The binder covers a largely nonpolar patch on an antibiotic biosynthesis monooxygenase from an unclassified Caulobacter. The patch comprises the end of a helix, the loop that follows it, and a second loop from early in the chain.

Target sequence: METRVAIQAAFAPLPGQEAQVETVLRRMVGFTRAEPGCRRYDLFRTEAGFLLHEVYDDQAALEAHRAAGYFADYRRDIVPLLAWPITVTALAPLDAAAGNAAVDGVFGG

The binder is a nanobody of 112 residues, starting from this sequence: EVQLVESGGGLVQAGGSLRLSCVASGITVSTSALAWYRQPPGNERDWVATIWKDKTFYADSVKGRFTVSRDNAKNTLYLQMNSLEPEDTATYYCWDKFNEIWGQGTLVTVSS

Numbering is sequential along each chain and follows no antibody scheme. At the outset, the binder's CDR3 lies against the helix and the following loop, while CDR2 reaches target L14, Q17 and P80. Every structure and effect on binding here is computed from a model of the interface, and none is measured.

## Valine at 57

Problem: Does F to V at position 57 weaken or strengthen the binder's predicted grip?

Solution: It weakens it greatly. Binder F57, in CDR2, rests against target L14 and Q17, whereas this candidate cannot be placed reliably on the target. Valine may be too short to replace the ring.

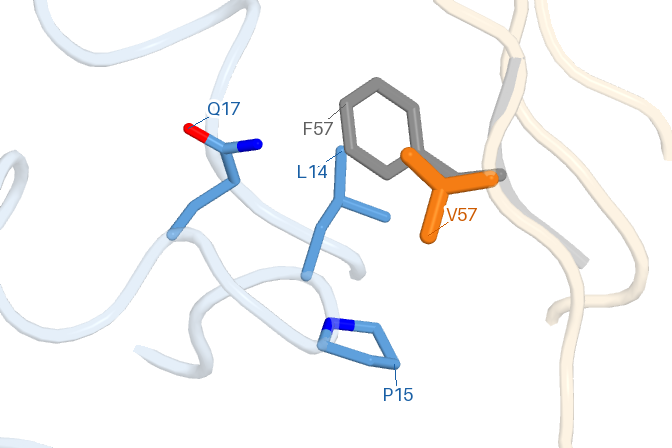
F to V at position 57, with the old side chain gray, the new one orange, and target L14, P15 and Q17 blue. Dashes in these pictures mark polar contacts in a single prediction; the description keeps to bonds found in a majority of the models.

## Leucine at 50

Problem: If we introduce T to L at position 50, should we expect improvement?

Solution: No, expect a steep decline. Binder T50, also in CDR2, sits against target L14. With leucine the model finds no convincing arrangement, perhaps because the larger side chain crowds that spot.

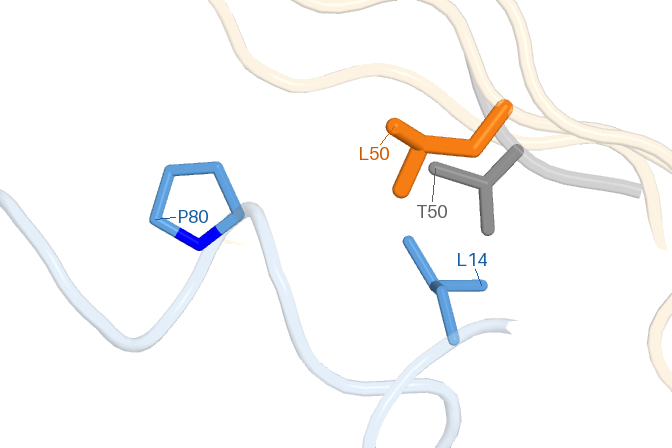
T to L at position 50, with target L14 and P80.

## Serine at 57

Problem: Is F to S at position 57 likely to make the binder stickier?

Solution: No, it is predicted to be far less sticky, and its placement becomes uncertain. A small polar side chain presumably cannot cover target L14 and Q17 as phenylalanine does.

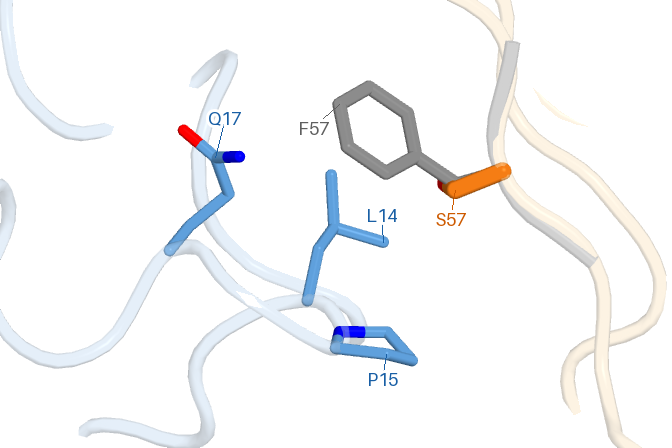
F to S at position 57, overlaid on the earlier design's pose, with target L14, P15 and Q17.

## Tryptophan at 100

Problem: With E to W at position 100, is the candidate predicted to bind more tightly than the current lead?

Solution: No, predicted binding is weaker. Binder E100, in CDR3, only grazes target R75, and the tryptophan candidate has no dependable pose. So faint a contact does little to explain the decline.

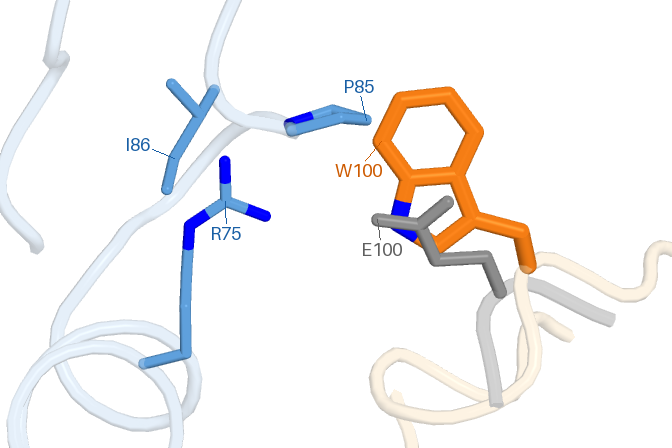
E to W at position 100, with target R75, P85 and I86.

## Proline at 100

Problem: Would you expect E to P at position 100 to loosen the binder's hold?

Solution: No, the predicted hold tightens, and this candidate becomes the current lead. The glancing contact with target R75 goes, and proline makes no consistent contact of its own, so contacts do not explain the gain. Its rigid ring may steady CDR3.

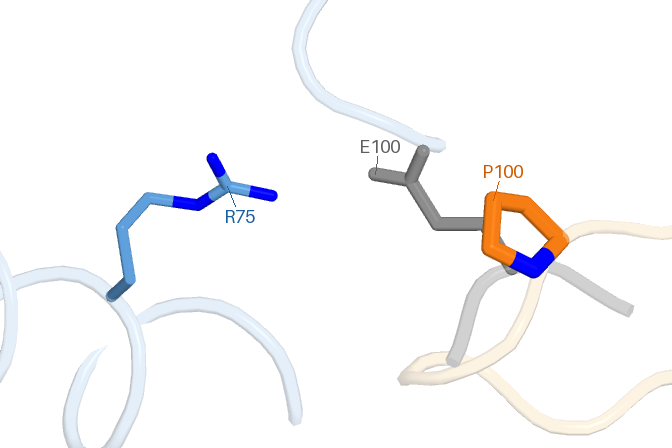
E to P at position 100, with target R75.

## Arginine at 98

Problem: Does F to R at position 98 weaken or strengthen the modelled grip?

Solution: It weakens it. Binder F98, in CDR3, lies across target R76, V79 and P80 on the helix. Arginine keeps the P80 contact and hydrogen-bonds to the R76 backbone, but this apparently cannot repay the lost packing against R76 and V79.

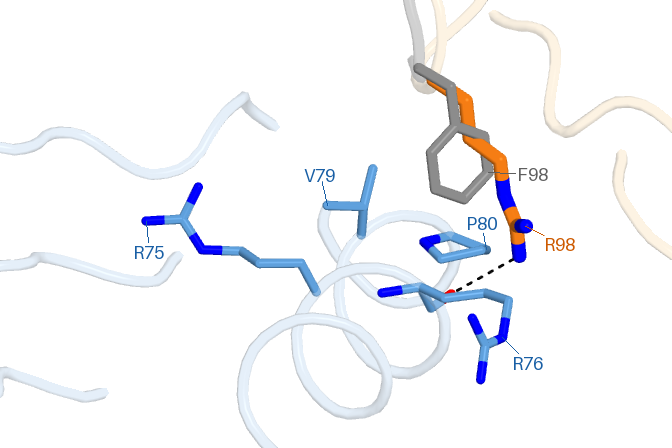
F to R at position 98, with target R75, R76, V79 and P80.

## Leucine at 57

Problem: Should we expect F to L at position 57 to improve the binder?

Solution: No, expect a large decline. Phenylalanine's contacts with target L14 and Q17 give way to an uncertain pose. Leucine is also hydrophobic, which suggests that the ring's breadth and flatness matter.

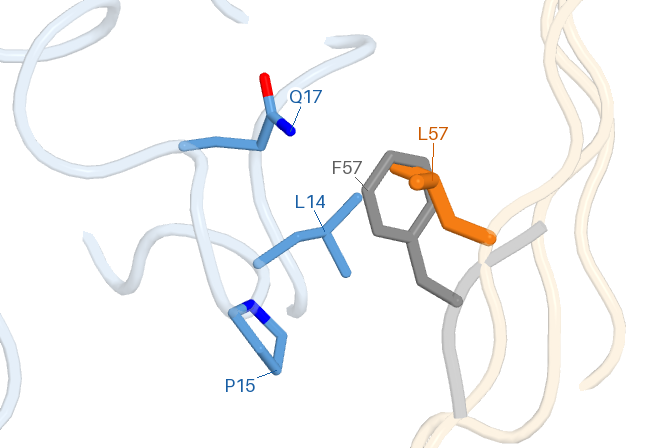
F to L at position 57, with target L14, P15 and Q17.

## Proline at 97

Problem: Is K to P at position 97 likely to make the binder stickier?

Solution: No, the model makes it far less sticky and cannot place it reliably. Binder K97, in CDR3, hydrogen-bonds to the backbone of target L82. Proline cannot donate such a bond and may also distort the loop.

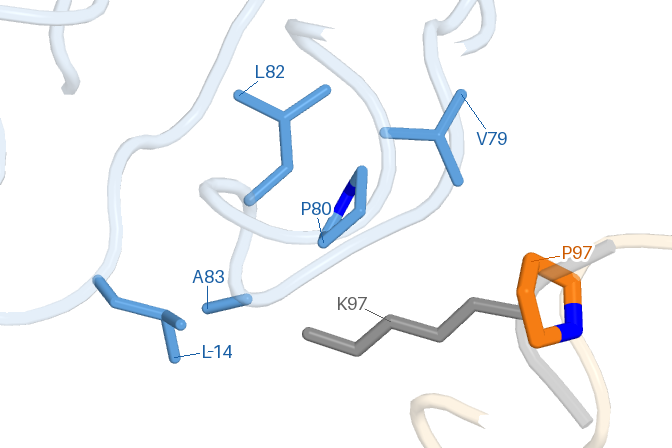
K to P at position 97, overlaid on the earlier design's pose, with target L14, V79, P80, L82 and A83.

## Tryptophan at 57

Problem: Does F to W at position 57 give tighter computed binding than the current lead?

Solution: Yes, and the change is carried forward. Tryptophan keeps the contacts with target L14 and Q17, adds one with P15, and hydrogen-bonds to the P15 backbone. Its larger ring and NH donor plausibly explain the gain. Binder K97 also acquires a hydrogen bond to the backbone of target P80.

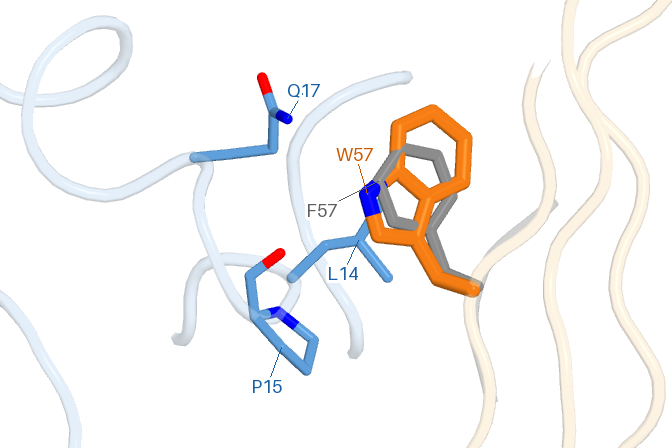
F to W at position 57, with target L14, P15 and Q17.

## Methionine at 97

Problem: Would you expect K to M at position 97 to loosen the hold?

Solution: Yes, the predicted hold loosens sharply, leaving no trustworthy pose. In the current lead, lysine touches target V79 and hydrogen-bonds to the backbones of P80 and L82. Methionine has similar reach but no amino group, pointing to those bonds as important.

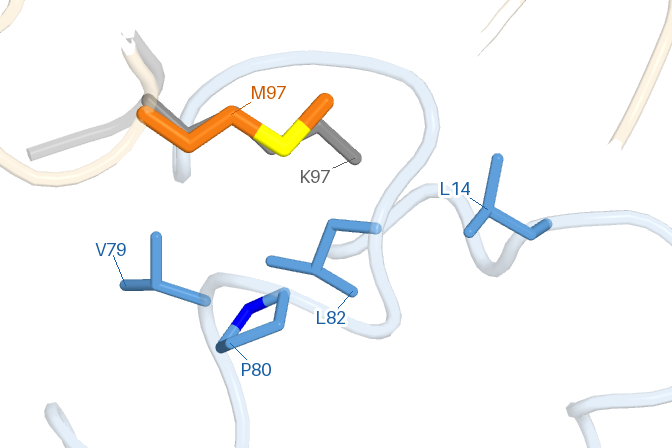
K to M at position 97, overlaid on the earlier design's pose, with target L14, V79, P80 and L82.

## Glutamate at 98

Problem: Does F to E at position 98 weaken or strengthen the predicted grip?

Solution: It weakens it greatly. Glutamate only brushes target R76, V79 and P80, where phenylalanine sits snugly, and binder K97 loses its bond to target P80. A carboxylate seems poorly suited to this mostly nonpolar spot.

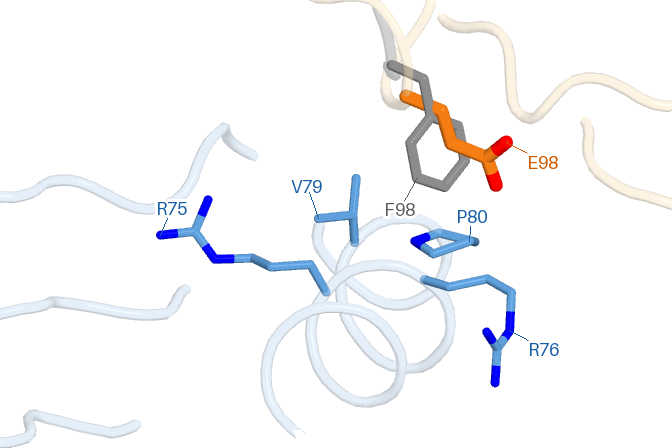
F to E at position 98, with target R75, R76, V79 and P80.

## Glutamate at 52

Problem: If we introduce W to E at position 52, should we expect improvement?

Solution: No, expect a steep decline. Both side chains at this CDR2 position contact target P80, but with glutamate, binder W57 loses its packing against target P15. An aromatic face probably suits the proline ring of target P80 better than a charged group does.

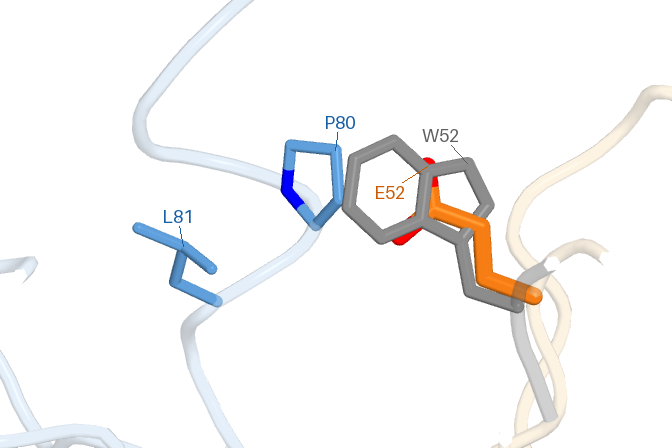
W to E at position 52, with target P80 and L81.

## Leucine at 95

Problem: Is W to L at position 95 likely to make the binder stickier?

Solution: Yes, it is predicted to be stickier and becomes the current lead. This CDR3 position still contacts target P85. Binder P100 now meets P85 too, while the binder's framework residues W47 and W102 gain packing against target W84. The smaller side chain may let its neighbors settle closer.

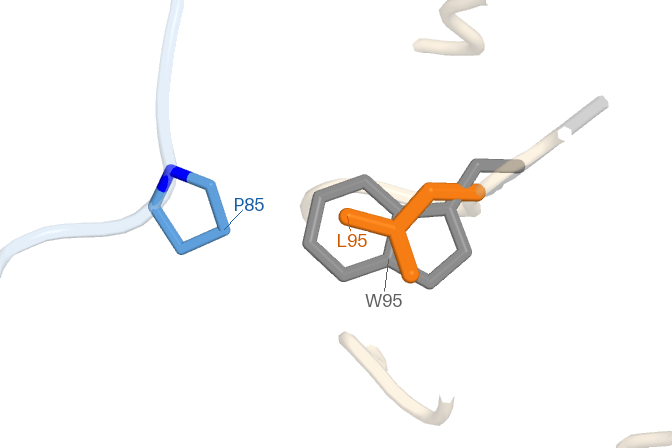
W to L at position 95, with target P85.

## Tyrosine at 98

Problem: With F to Y at position 98, is the candidate predicted to bind more tightly than the current lead?

Solution: No, predicted binding is essentially unchanged, so phenylalanine stays. Tyrosine preserves the ring's contacts with target R76, V79 and P80. Its added hydrogen bond to the R76 backbone brings no evident benefit.

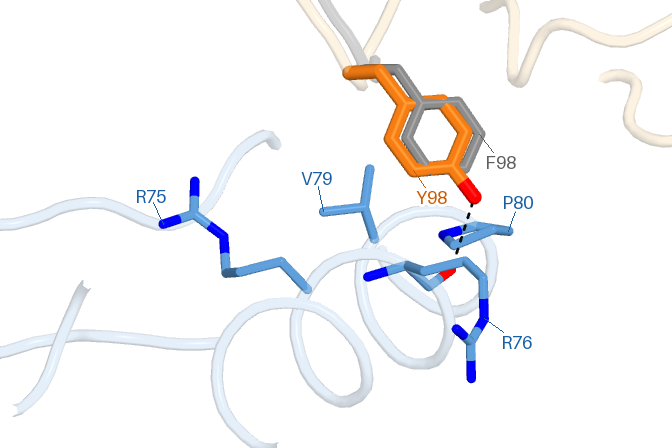
F to Y at position 98, with target R75, R76, V79 and P80.

## Isoleucine at 97

Problem: Would you expect K to I at position 97 to loosen the hold?

Solution: Yes, the modelled hold loosens greatly, and the binder's placement is unresolved. Isoleucine's side chain cannot reproduce lysine's hydrogen bonds to target P80 and L82, a likely cause.

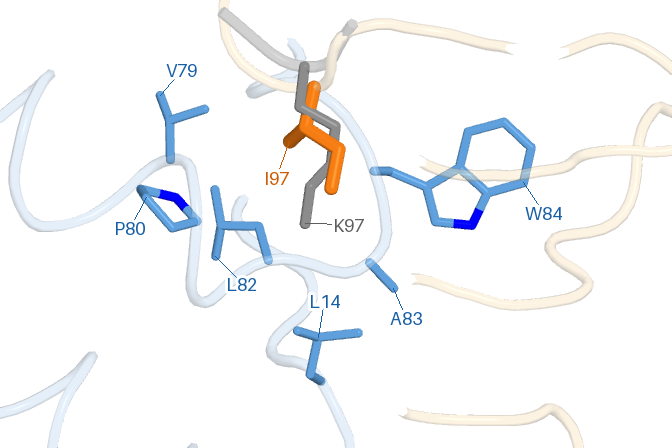
K to I at position 97, overlaid on the earlier design's pose, with target L14, V79, P80, L82, A83 and W84.

## Phenylalanine at 97

Problem: Does K to F at position 97 weaken or strengthen the computed grip?

Solution: It weakens it severely. Phenylalanine nestles against target V79, L82, A83, W84 and P85, but the backbone hydrogen bonds to P80 and L82 disappear. Even broad packing seems unable to replace them.

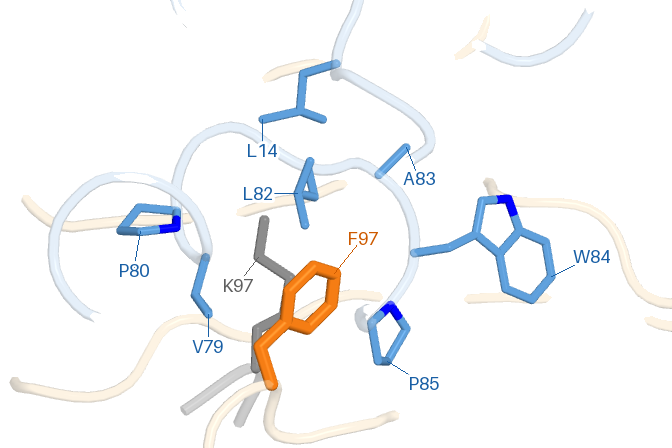
K to F at position 97, with target V79, P80, L82, A83, W84 and P85.

## Aspartate at 98

Problem: Should we expect F to D at position 98 to improve the binder?

Solution: No, expect a decline. Aspartate forms a salt bridge with target R75 and still touches V79, but gives up R76 and P80. The charge pair appears to be worth less than the ring's coverage.

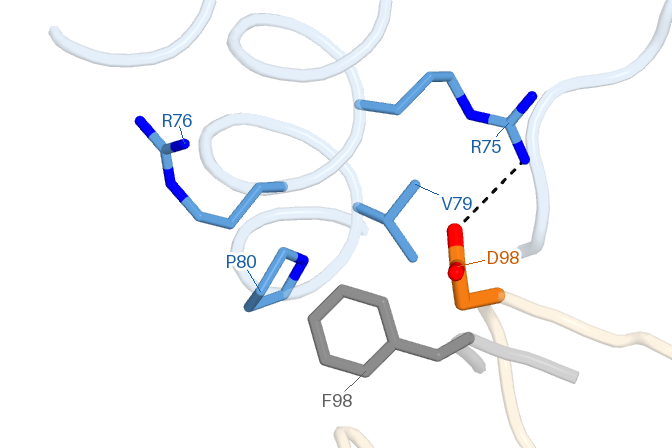
F to D at position 98, with target R75, R76, V79 and P80.

## Isoleucine at 98

Problem: Is F to I at position 98 likely to make the binder stickier?

Solution: No, it is predicted to be less sticky. Isoleucine retains target V79 but loses R76 and P80, suggesting that a branched hydrophobic side chain cannot span the helix as a ring does.

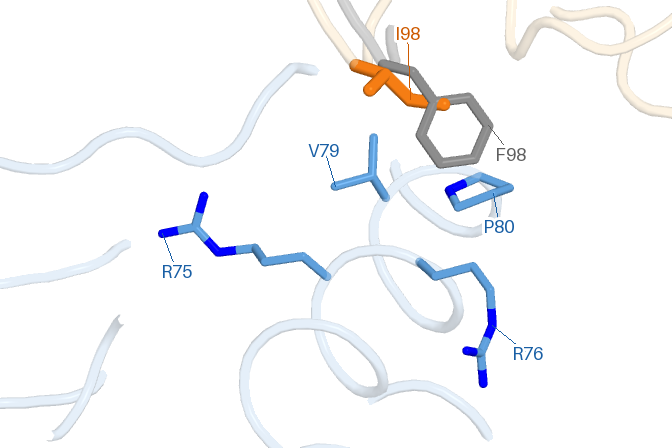
F to I at position 98, with target R75, R76, V79 and P80.

## The resulting design

The best design overall combines E to P at position 100, F to W at position 57 and W to L at position 95. Its predicted binding is far better than the starting design's, and its interface is modelled with confidence.

Final sequence: EVQLVESGGGLVQAGGSLRLSCVASGITVSTSALAWYRQPPGNERDWVATIWKDKTWYADSVKGRFTVSRDNAKNTLYLQMNSLEPEDTATYYCLDKFNPIWGQGTLVTVSS

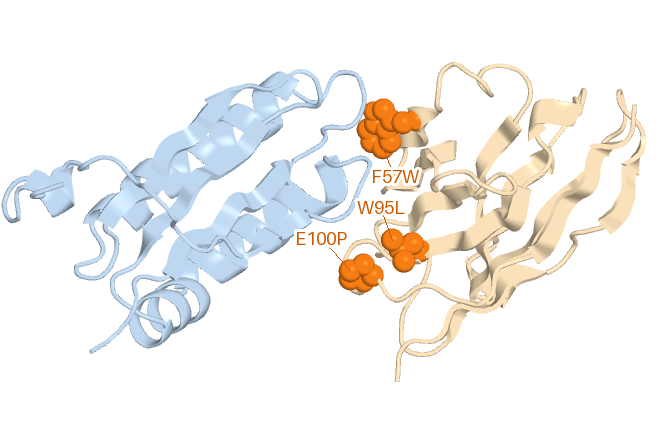
The final complex, with the target pale blue, the binder pale orange, and side chains that differ from the start as orange spheres.

## What this target wants

The predictions favor aromatic rings over the target's nonpolar surface and hydrogen bonds to its exposed backbone. On the binder, that means W57 against the target loop holding L14, P15 and Q17, W52 on target P80, and F or Y at 98 across the helix. Binder K97 bonds to the backbones of target P80 and L82, and every replacement tried fares far worse.

Elsewhere the predictions favor more compact binder residues: T50 beside target L14, and L95 and P100 beside target P85. In that arrangement, binder framework residues Y37, R45, W47 and W102 gather around target W84.

The predictions argue against nonaromatic side chains at binder positions 57 and 98, nonpolar ones at 97, glutamate at 52, leucine at 50 and tryptophan at 100.